The target was a phage integrase family protein from Burkholderiales, possibly a single domain of it. The binding site combined a helical surface with neighbouring loops. Nothing reported here was measured, and all structures and outcomes are predictions.

Target sequence: MALNVMAKTPYVEDHDLKKMLKIAAVSGELPVRNVPMLRTLYGTGMTLQEIARLPIKAYLSVNGDVLDESYVSEDVAYNGTSRPVFWSNKELIAALDEYLAYRIENRQMVTTRKGAYRGLDPDSPVFLTDEGEPYKLTKRKTSAGTISYSCDSLSQLFRKLHMQAGVNGASATSARRTFAVRLHNKGYDLKSIKVLLGLKTLRSTKNLIDADPVRLGAIAAGVF

Starting minibinder, 63 residues: MAARFSRKWGPRERRRRFRLYARYLARAERLGASPEELEEAMREFARTGSLEAFKRILARYER

The two are predicted to dock like this:
């Protein structure tokens, strides 16, 4: 009898992530946006709604410099709790700067007022649709009464980016677990991982990192 | 895909060039350059990395 337990979102191996990035760079409608979007997802552990809403001012200072330390603000954070984000990965910064130059070249939410933020509207999202507009979010109320947002177009885009690289079973939700697992494997403690992901408890942080009990059960079942 | 200026330089040089760009943009805007002039200069920089359109704007308005 098959186990009736929901499996955790899969951890995405370095090989698969590298393959996704290489394929995204040469295929599809807008590689210049999709590559930094994948790198942000996996390099920060942001949710889809945070990717859709993160403003230019969370990436750039008024002078157009990349912020070394910034924040996912309360109004952007999936759970309403502000947390730090660090723009320190050189490959991510290079990809983002290339995309922002593309936005300027194509007049995507640019502004000439005050000569600030490289001429990008500071309240505009970093990542825009192919048409240069903010992604549309669908507001939802859970059975517990909390507010959440979904973005079907981003969900479909990330599913496509995973599928075209043969990374089956993984989706945008895999990125938070992958980020947490990678940090844990590098020796970072649960408290640091909790802060970077904006999680409320060490237990939820540990649960995100721990091995999948469905997989462990399958391994044990195969012992004989 | 057309050559993009950011592919020509490493991260440190790219940050330096964006800092120069931001200063020129701010000066040109303060001196009263039209939105159309500013936008054209911004696009030239984004495409090529050149600040020459900004320098021409500044030369006109600083006389």
């Amino acid at each position: 009898m098959a186990l009736n337990v929901m499996a955790k979102t899969p951890y995405v191996e370095d090989h698969d992530l590298k393959k996704m990035l290489k394929i995204a760079a040469v295929s599809g409608e807008l590689p210049v946006r999709n590559v930094p979007m994948l790198r942000t997802l996996y390099g920060t552990g942001m949710t889809l709604q945070e990717i859709a809403r993160l403003p230019i001012k969370a990436y750039l200072s008024v002078n157009g410099d990349v912020l070394d330390e910034s924040y996912v603000s309360e109004d952007v954070a999936y759970n309403g709790t502000s947390r730090p984000v660090f723009w320190s990965n050189k490959e991510l910064i290079a990809a983002l700067d290339e995309y922002l130059a593309y936005r300027i070249e194509n007049r995507q939410m640019v502004t000439t007022r005050k000569g600030a933020y490289r001429g990008l509207d500071p309240d505009s999202p970093v990542f825009l649709t192919d048409e240069g507009e903010p992604y549309k979010l669908t507001k939802r109320k859970t059975s517990a009464g909390t507010i959440s947002y979904s973005c079907d177009s981003l969900s479909q885009l990330f599913r496509k980016l995973h599928m075209q690289a043969g990374v089956n079973g993984a989706s945008a939700t895999s990125a938070r677990r992958t980020f947490a697992v990678r940090l844990h494997n590098k020796g970072y403690d649960l408290k640091s991982i909790k802060v970077l992901l904006g999680l409320k408890t060490l237990r939820s942080t540990k649960n995100l990192i721990d091995a999948d009990p469905v997989r462990l059960g399958a391994i044990a079942a195969g012992v004989f | 895909m057309a050559a993009r200026f950011s592919r020509k330089w490493g991260p440190r040089e790219r940050r330096r060039r964006f800092r120069l760009y931001a200063r020129y943009l701010a000066r040109a805007e303060r001196l009263g350059a039209s939105p159309e002039e500013l936008e054209e200069a911004m696009r030239e920089f984004a495409r090529t990395g050149s600040l020459e359109a900004f320098k021409r704007i500044l030369a006109r308005y600083e006389r």

The target's helical surface included A94, D97, E98, A101, I104 and E105, beside a basic loop running from R107 to R118. Each design was made from, and compared with, the best so far, called the reference. All substitutions were in the binder.

## Design 1

E39F replaced a helix 2 glutamate that formed a salt bridge with target R107. The design came out far ahead in the prediction and became the reference. F39 lay against target R107, V110 and T112, while binder E40 took up the salt bridge. The ring probably covered nonpolar parts of the loop better than a carboxylate could.

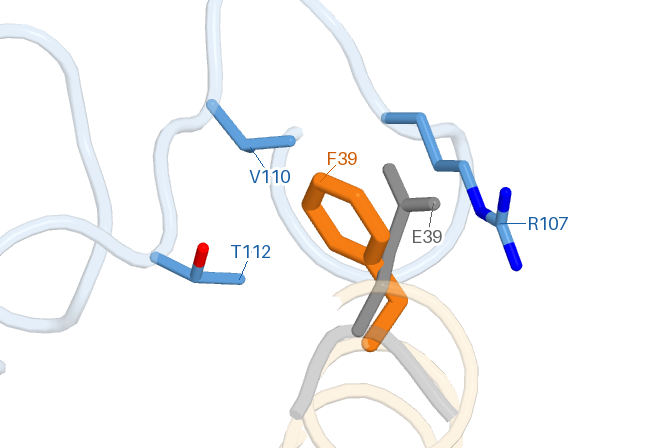
E39F beside target R107, V110 and T112, with the old side chain gray, the new one orange and target residues blue. Each close-up shows one of several predicted models, with close polar atoms joined by dashes; a bond that most other predictions lack is treated as absent in the text.

## Design 2

A26E lengthened a helix 1 residue that grazed target K114 and G115. The prediction was about level, and the reference stood. E26 only brushed G115 and formed no salt bridge with K114, so its charge apparently found no partner.

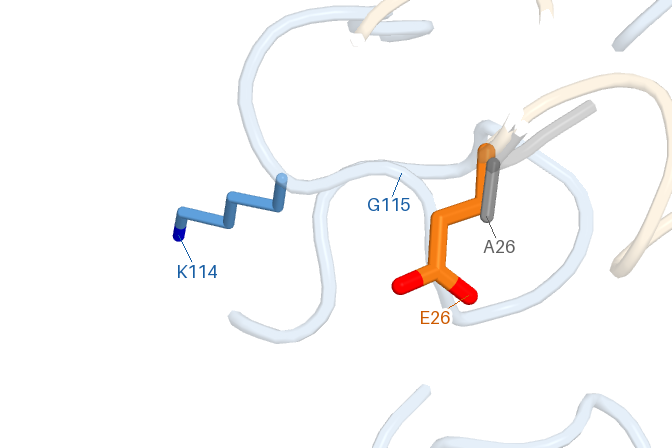
A26E with target K114 and G115.

## Design 3

P11E replaced a helix 1 proline resting against target K90. This design came out ahead in the prediction and became the reference. E11 kept the contact and added a salt bridge to K90, a plausible source of the gain.

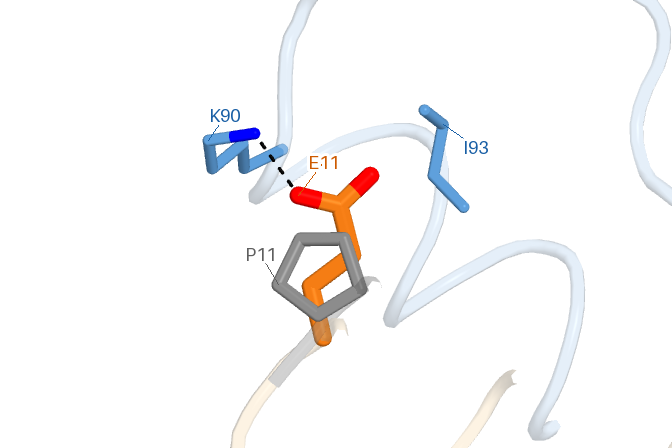
P11E with target K90 and I93.

## Design 4

A46S added a hydroxyl to a helix 2 alanine nestled against target A101, I104 and E105. The prediction put it behind, and it was dropped. S46 still met A101 and I104 but lost E105. A polar group may have been a poor fit for this close, largely nonpolar patch.

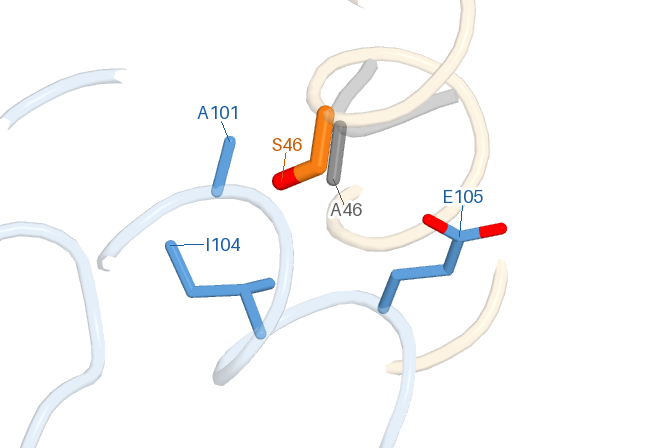
A46S with target A101, I104 and E105.

## Design 5

E29N shortened and neutralised a helix 1 residue that touched target K114. It came out far behind in the prediction and was discarded. No reliable binding arrangement emerged, leaving no contacts from which to infer a cause.

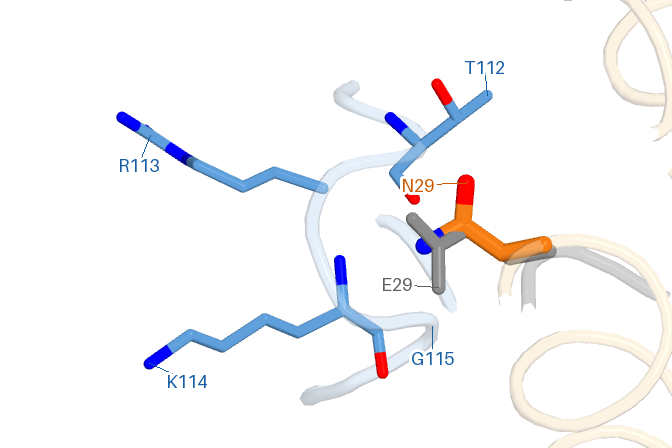
E29N, laid onto the earlier design's pose, with target T112, R113, K114 and G115.

## Design 6

M42I altered a helix 2 methionine in contact with target I104 and G119. The design fell far behind in the prediction and was set aside. Its placement on the target was uncertain. Isoleucine, shorter and branched near the backbone, may have been unable to fill the space reached by flexible methionine.

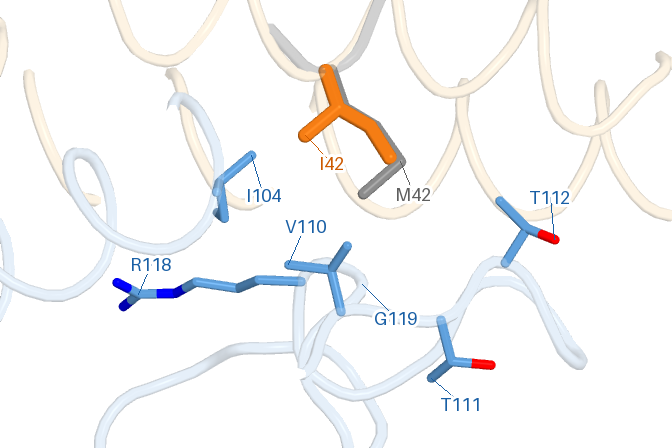
M42I, overlaid on the earlier pose, with target I104, V110, T112 and G119.

## Design 7

Y21L replaced a helix 1 tyrosine that lay against target R118 and hydrogen-bonded to its backbone. The prediction placed it far behind, so Y21 stayed. L21 still touched R118, but the hydrogen bond was gone, suggesting that nonpolar contact alone was insufficient here.

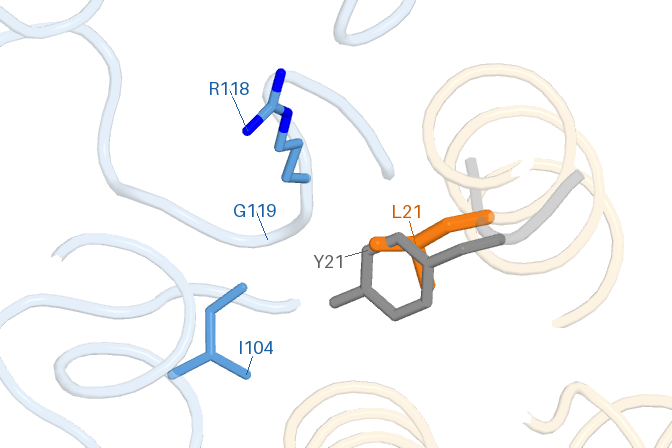
Y21L with target I104, R118 and G119.

## Design 8

F18Y added a hydroxyl to a helix 1 ring that contacted target D97 and R118. The design came out roughly even in the prediction, and F18 was retained. Y18 kept R118, lost D97 and made no hydrogen bond to the target. The hydroxyl seemed tolerated but unused.

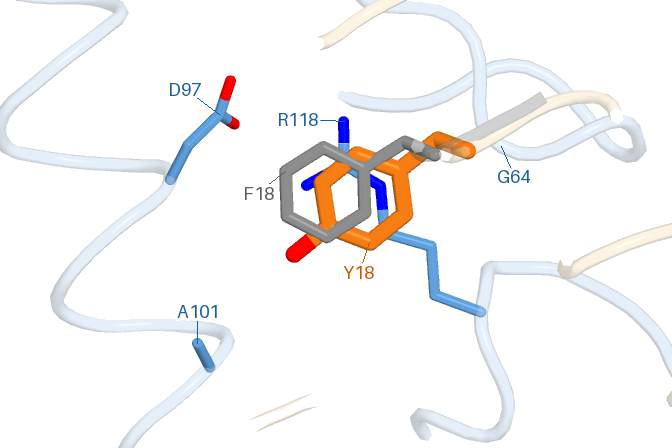
F18Y with target D97, A101 and R118.

## Design 9

E29Q swapped the glutamate touching target K114 for an amide of the same length. The prediction showed little difference, and the reference stood. Q29 contacted target R113 and K114 and hydrogen-bonded to the backbone of T112 and R113. These bonds may have offset the lost charge, which was evidently dispensable.

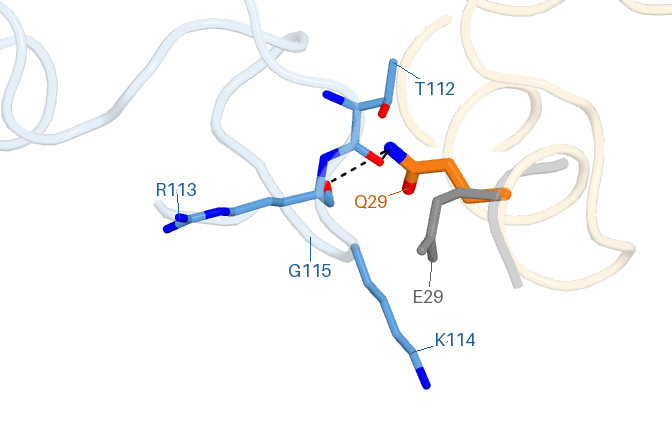
E29Q with target T112, R113 and K114.

## Design 10

Y21R put a flexible, positive side chain in place of the tyrosine bonded to the backbone of target R118. It finished far behind in the prediction and was not kept. The model found no dependable pose. As with leucine, losing the ring and hydroxyl was the likely cost, perhaps compounded by repulsion from R118.

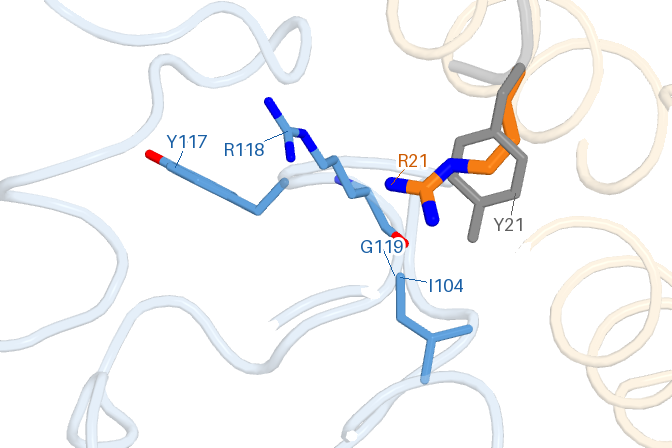
Y21R, superimposed on the earlier pose, with target I104, Y117, R118 and G119.

## Design 11

R7K changed a residue in the binder's N-terminal loop that formed a salt bridge with target E98. The prediction was essentially unchanged, and R7 remained. K7 made only marginal contact, but the backbone of binder R4, F5 and S6 gained hydrogen bonds to E98, possibly compensating.

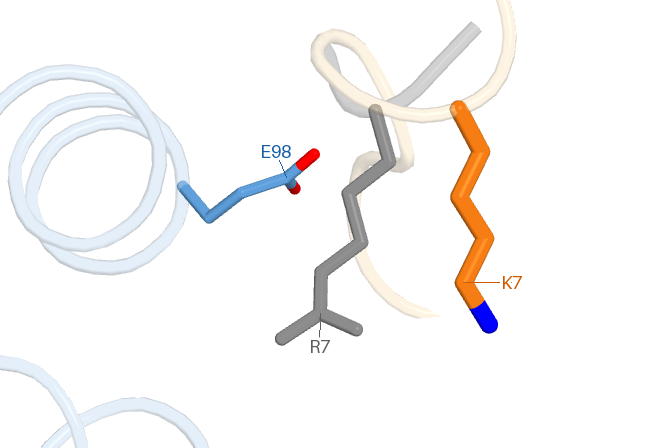
R7K with target E98.

## Design 12

F39G removed the ring that rested on target R107 in the reference. The design came out far behind in the prediction and was dropped. It could not be placed with confidence. Glycine offered no side chain to cover the target loop and may also have loosened helix 2.

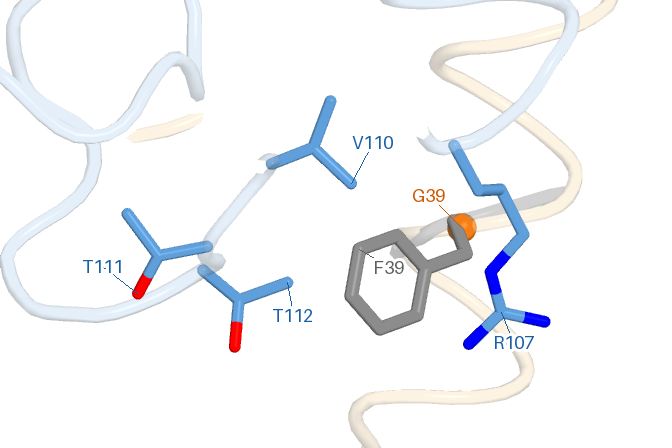
F39G, laid onto the earlier pose, with target R107, V110 and T112.

## Design 13

A26E, E29N and A46G were introduced together. Binder A26 had grazed target G115, E29 had touched K114, and A46 had rested on A101, I104 and E105. The combination came out ahead in the prediction and became the reference.

E26 now met target K114 and G115 and hydrogen-bonded to the G115 backbone. N29 touched R113 and bonded to the T112 backbone, while G46 only skimmed the target helix. Binder A22 and L25 gained contacts with the target loop, although others were lost, including the packing of binder E11 on target K90. Helix 1 may have settled differently against the loop. No single substitution could be credited: alone, A26E had been neutral and E29N strongly unfavorable, and A46G was never isolated.

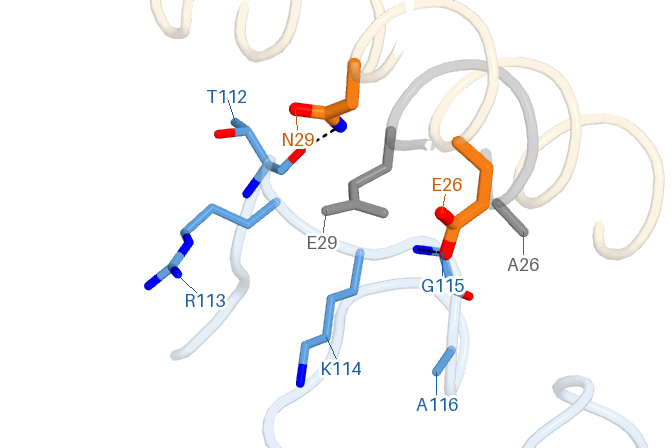
E29N and A26E with target T112, R113, K114 and G115.

## Design 14

F39D put a short acid in place of the ring contacting target R107 and T112. The prediction left it behind, and F39 stayed. D39 formed a salt bridge with R107 but lost T112, as did binder L25. As with the original glutamate, charge pairing seemed to be worth less than broad packing.

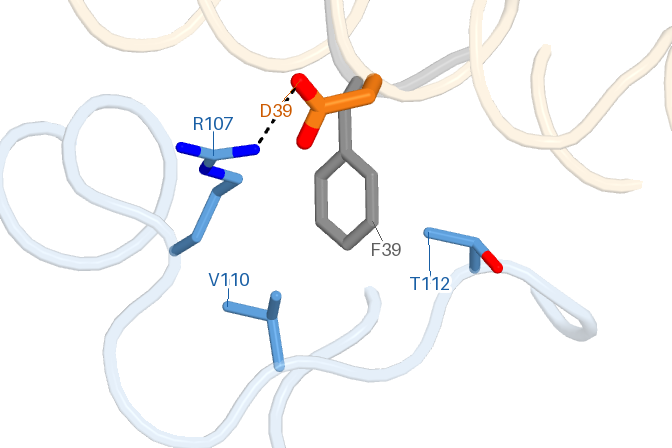
F39D with target R107, V110 and T112.

## Design 15

R43H replaced a helix 2 arginine that by then made only slight contact with target E105. The design moved ahead in the prediction and became the reference. H43 sat against E105 and hydrogen-bonded to its backbone. The compact ring probably fitted there better, and shedding positive charge near target R107 may have helped.

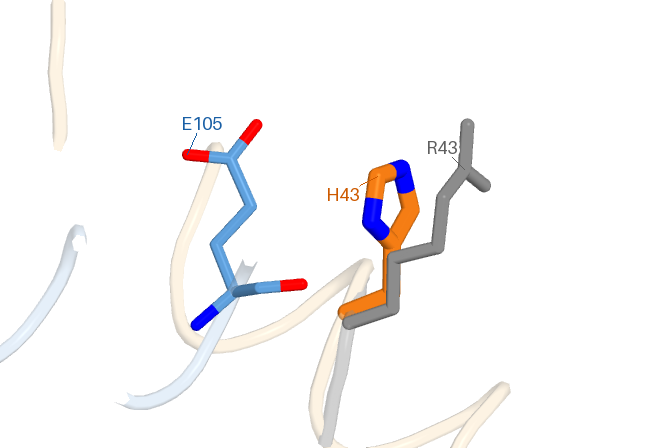
R43H with target E105.

## Design 16

F39K substituted lysine for the phenylalanine lying on target R107 and T112. It came out far behind in the prediction and was discarded. No convincing pose was obtained. Lysine lacked the ring's broad face and would probably have been repelled by R107.

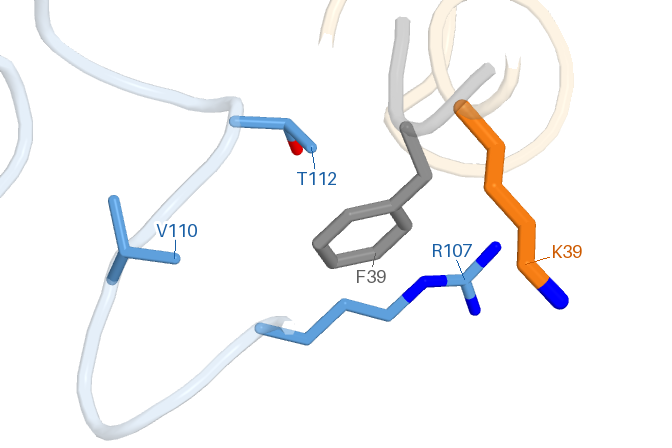
F39K, overlaid on the earlier pose, with target R107, V110 and T112.

## Final design and target preferences

Design 15 was the best overall, carrying P11E, A26E, E29N, E39F, R43H and A46G. It came out far ahead of the start in the prediction, with a confidently modelled interface.

Final sequence: MAARFSRKWGERERRRRFRLYARYLERANRLGASPEELFEAMHEFGRTGSLEAFKRILARYER

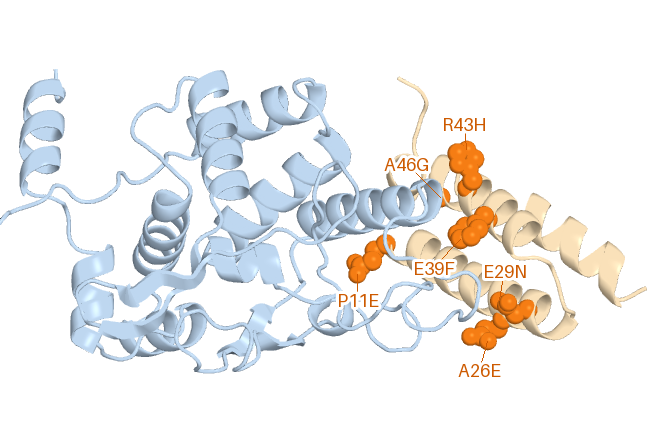
The final complex, with the target pale blue, the binder pale orange and side chains that differ from the start as orange spheres.

The predictions favored a core of three binder residues: aromatic F39 against target R107 and T112, flexible M42 against target I104, V110 and T112, and Y21, packed on target R118 and hydrogen-bonded to its backbone. Binder position 18 accepted either phenylalanine or tyrosine.

Around this core, they favored hydrogen bonds to the target's backbone, from binder H43 to E105 and, as a set with G46, from binder E26 to G115 and N29 to T112. Binder arginines 4, 7, 14 and 19 paired with the target's acidic D65, D97, E98 and E105, although only R7 was varied, and lysine did about as well. Glutamate was preferred to proline at binder position 11, but its salt bridge to target K90 was absent from the final model.

The binder substitutions to avoid, by these predictions, were glycine or charged residues at 39, isoleucine at 42, leucine or arginine at 21, serine at 46, and asparagine at 29 on its own.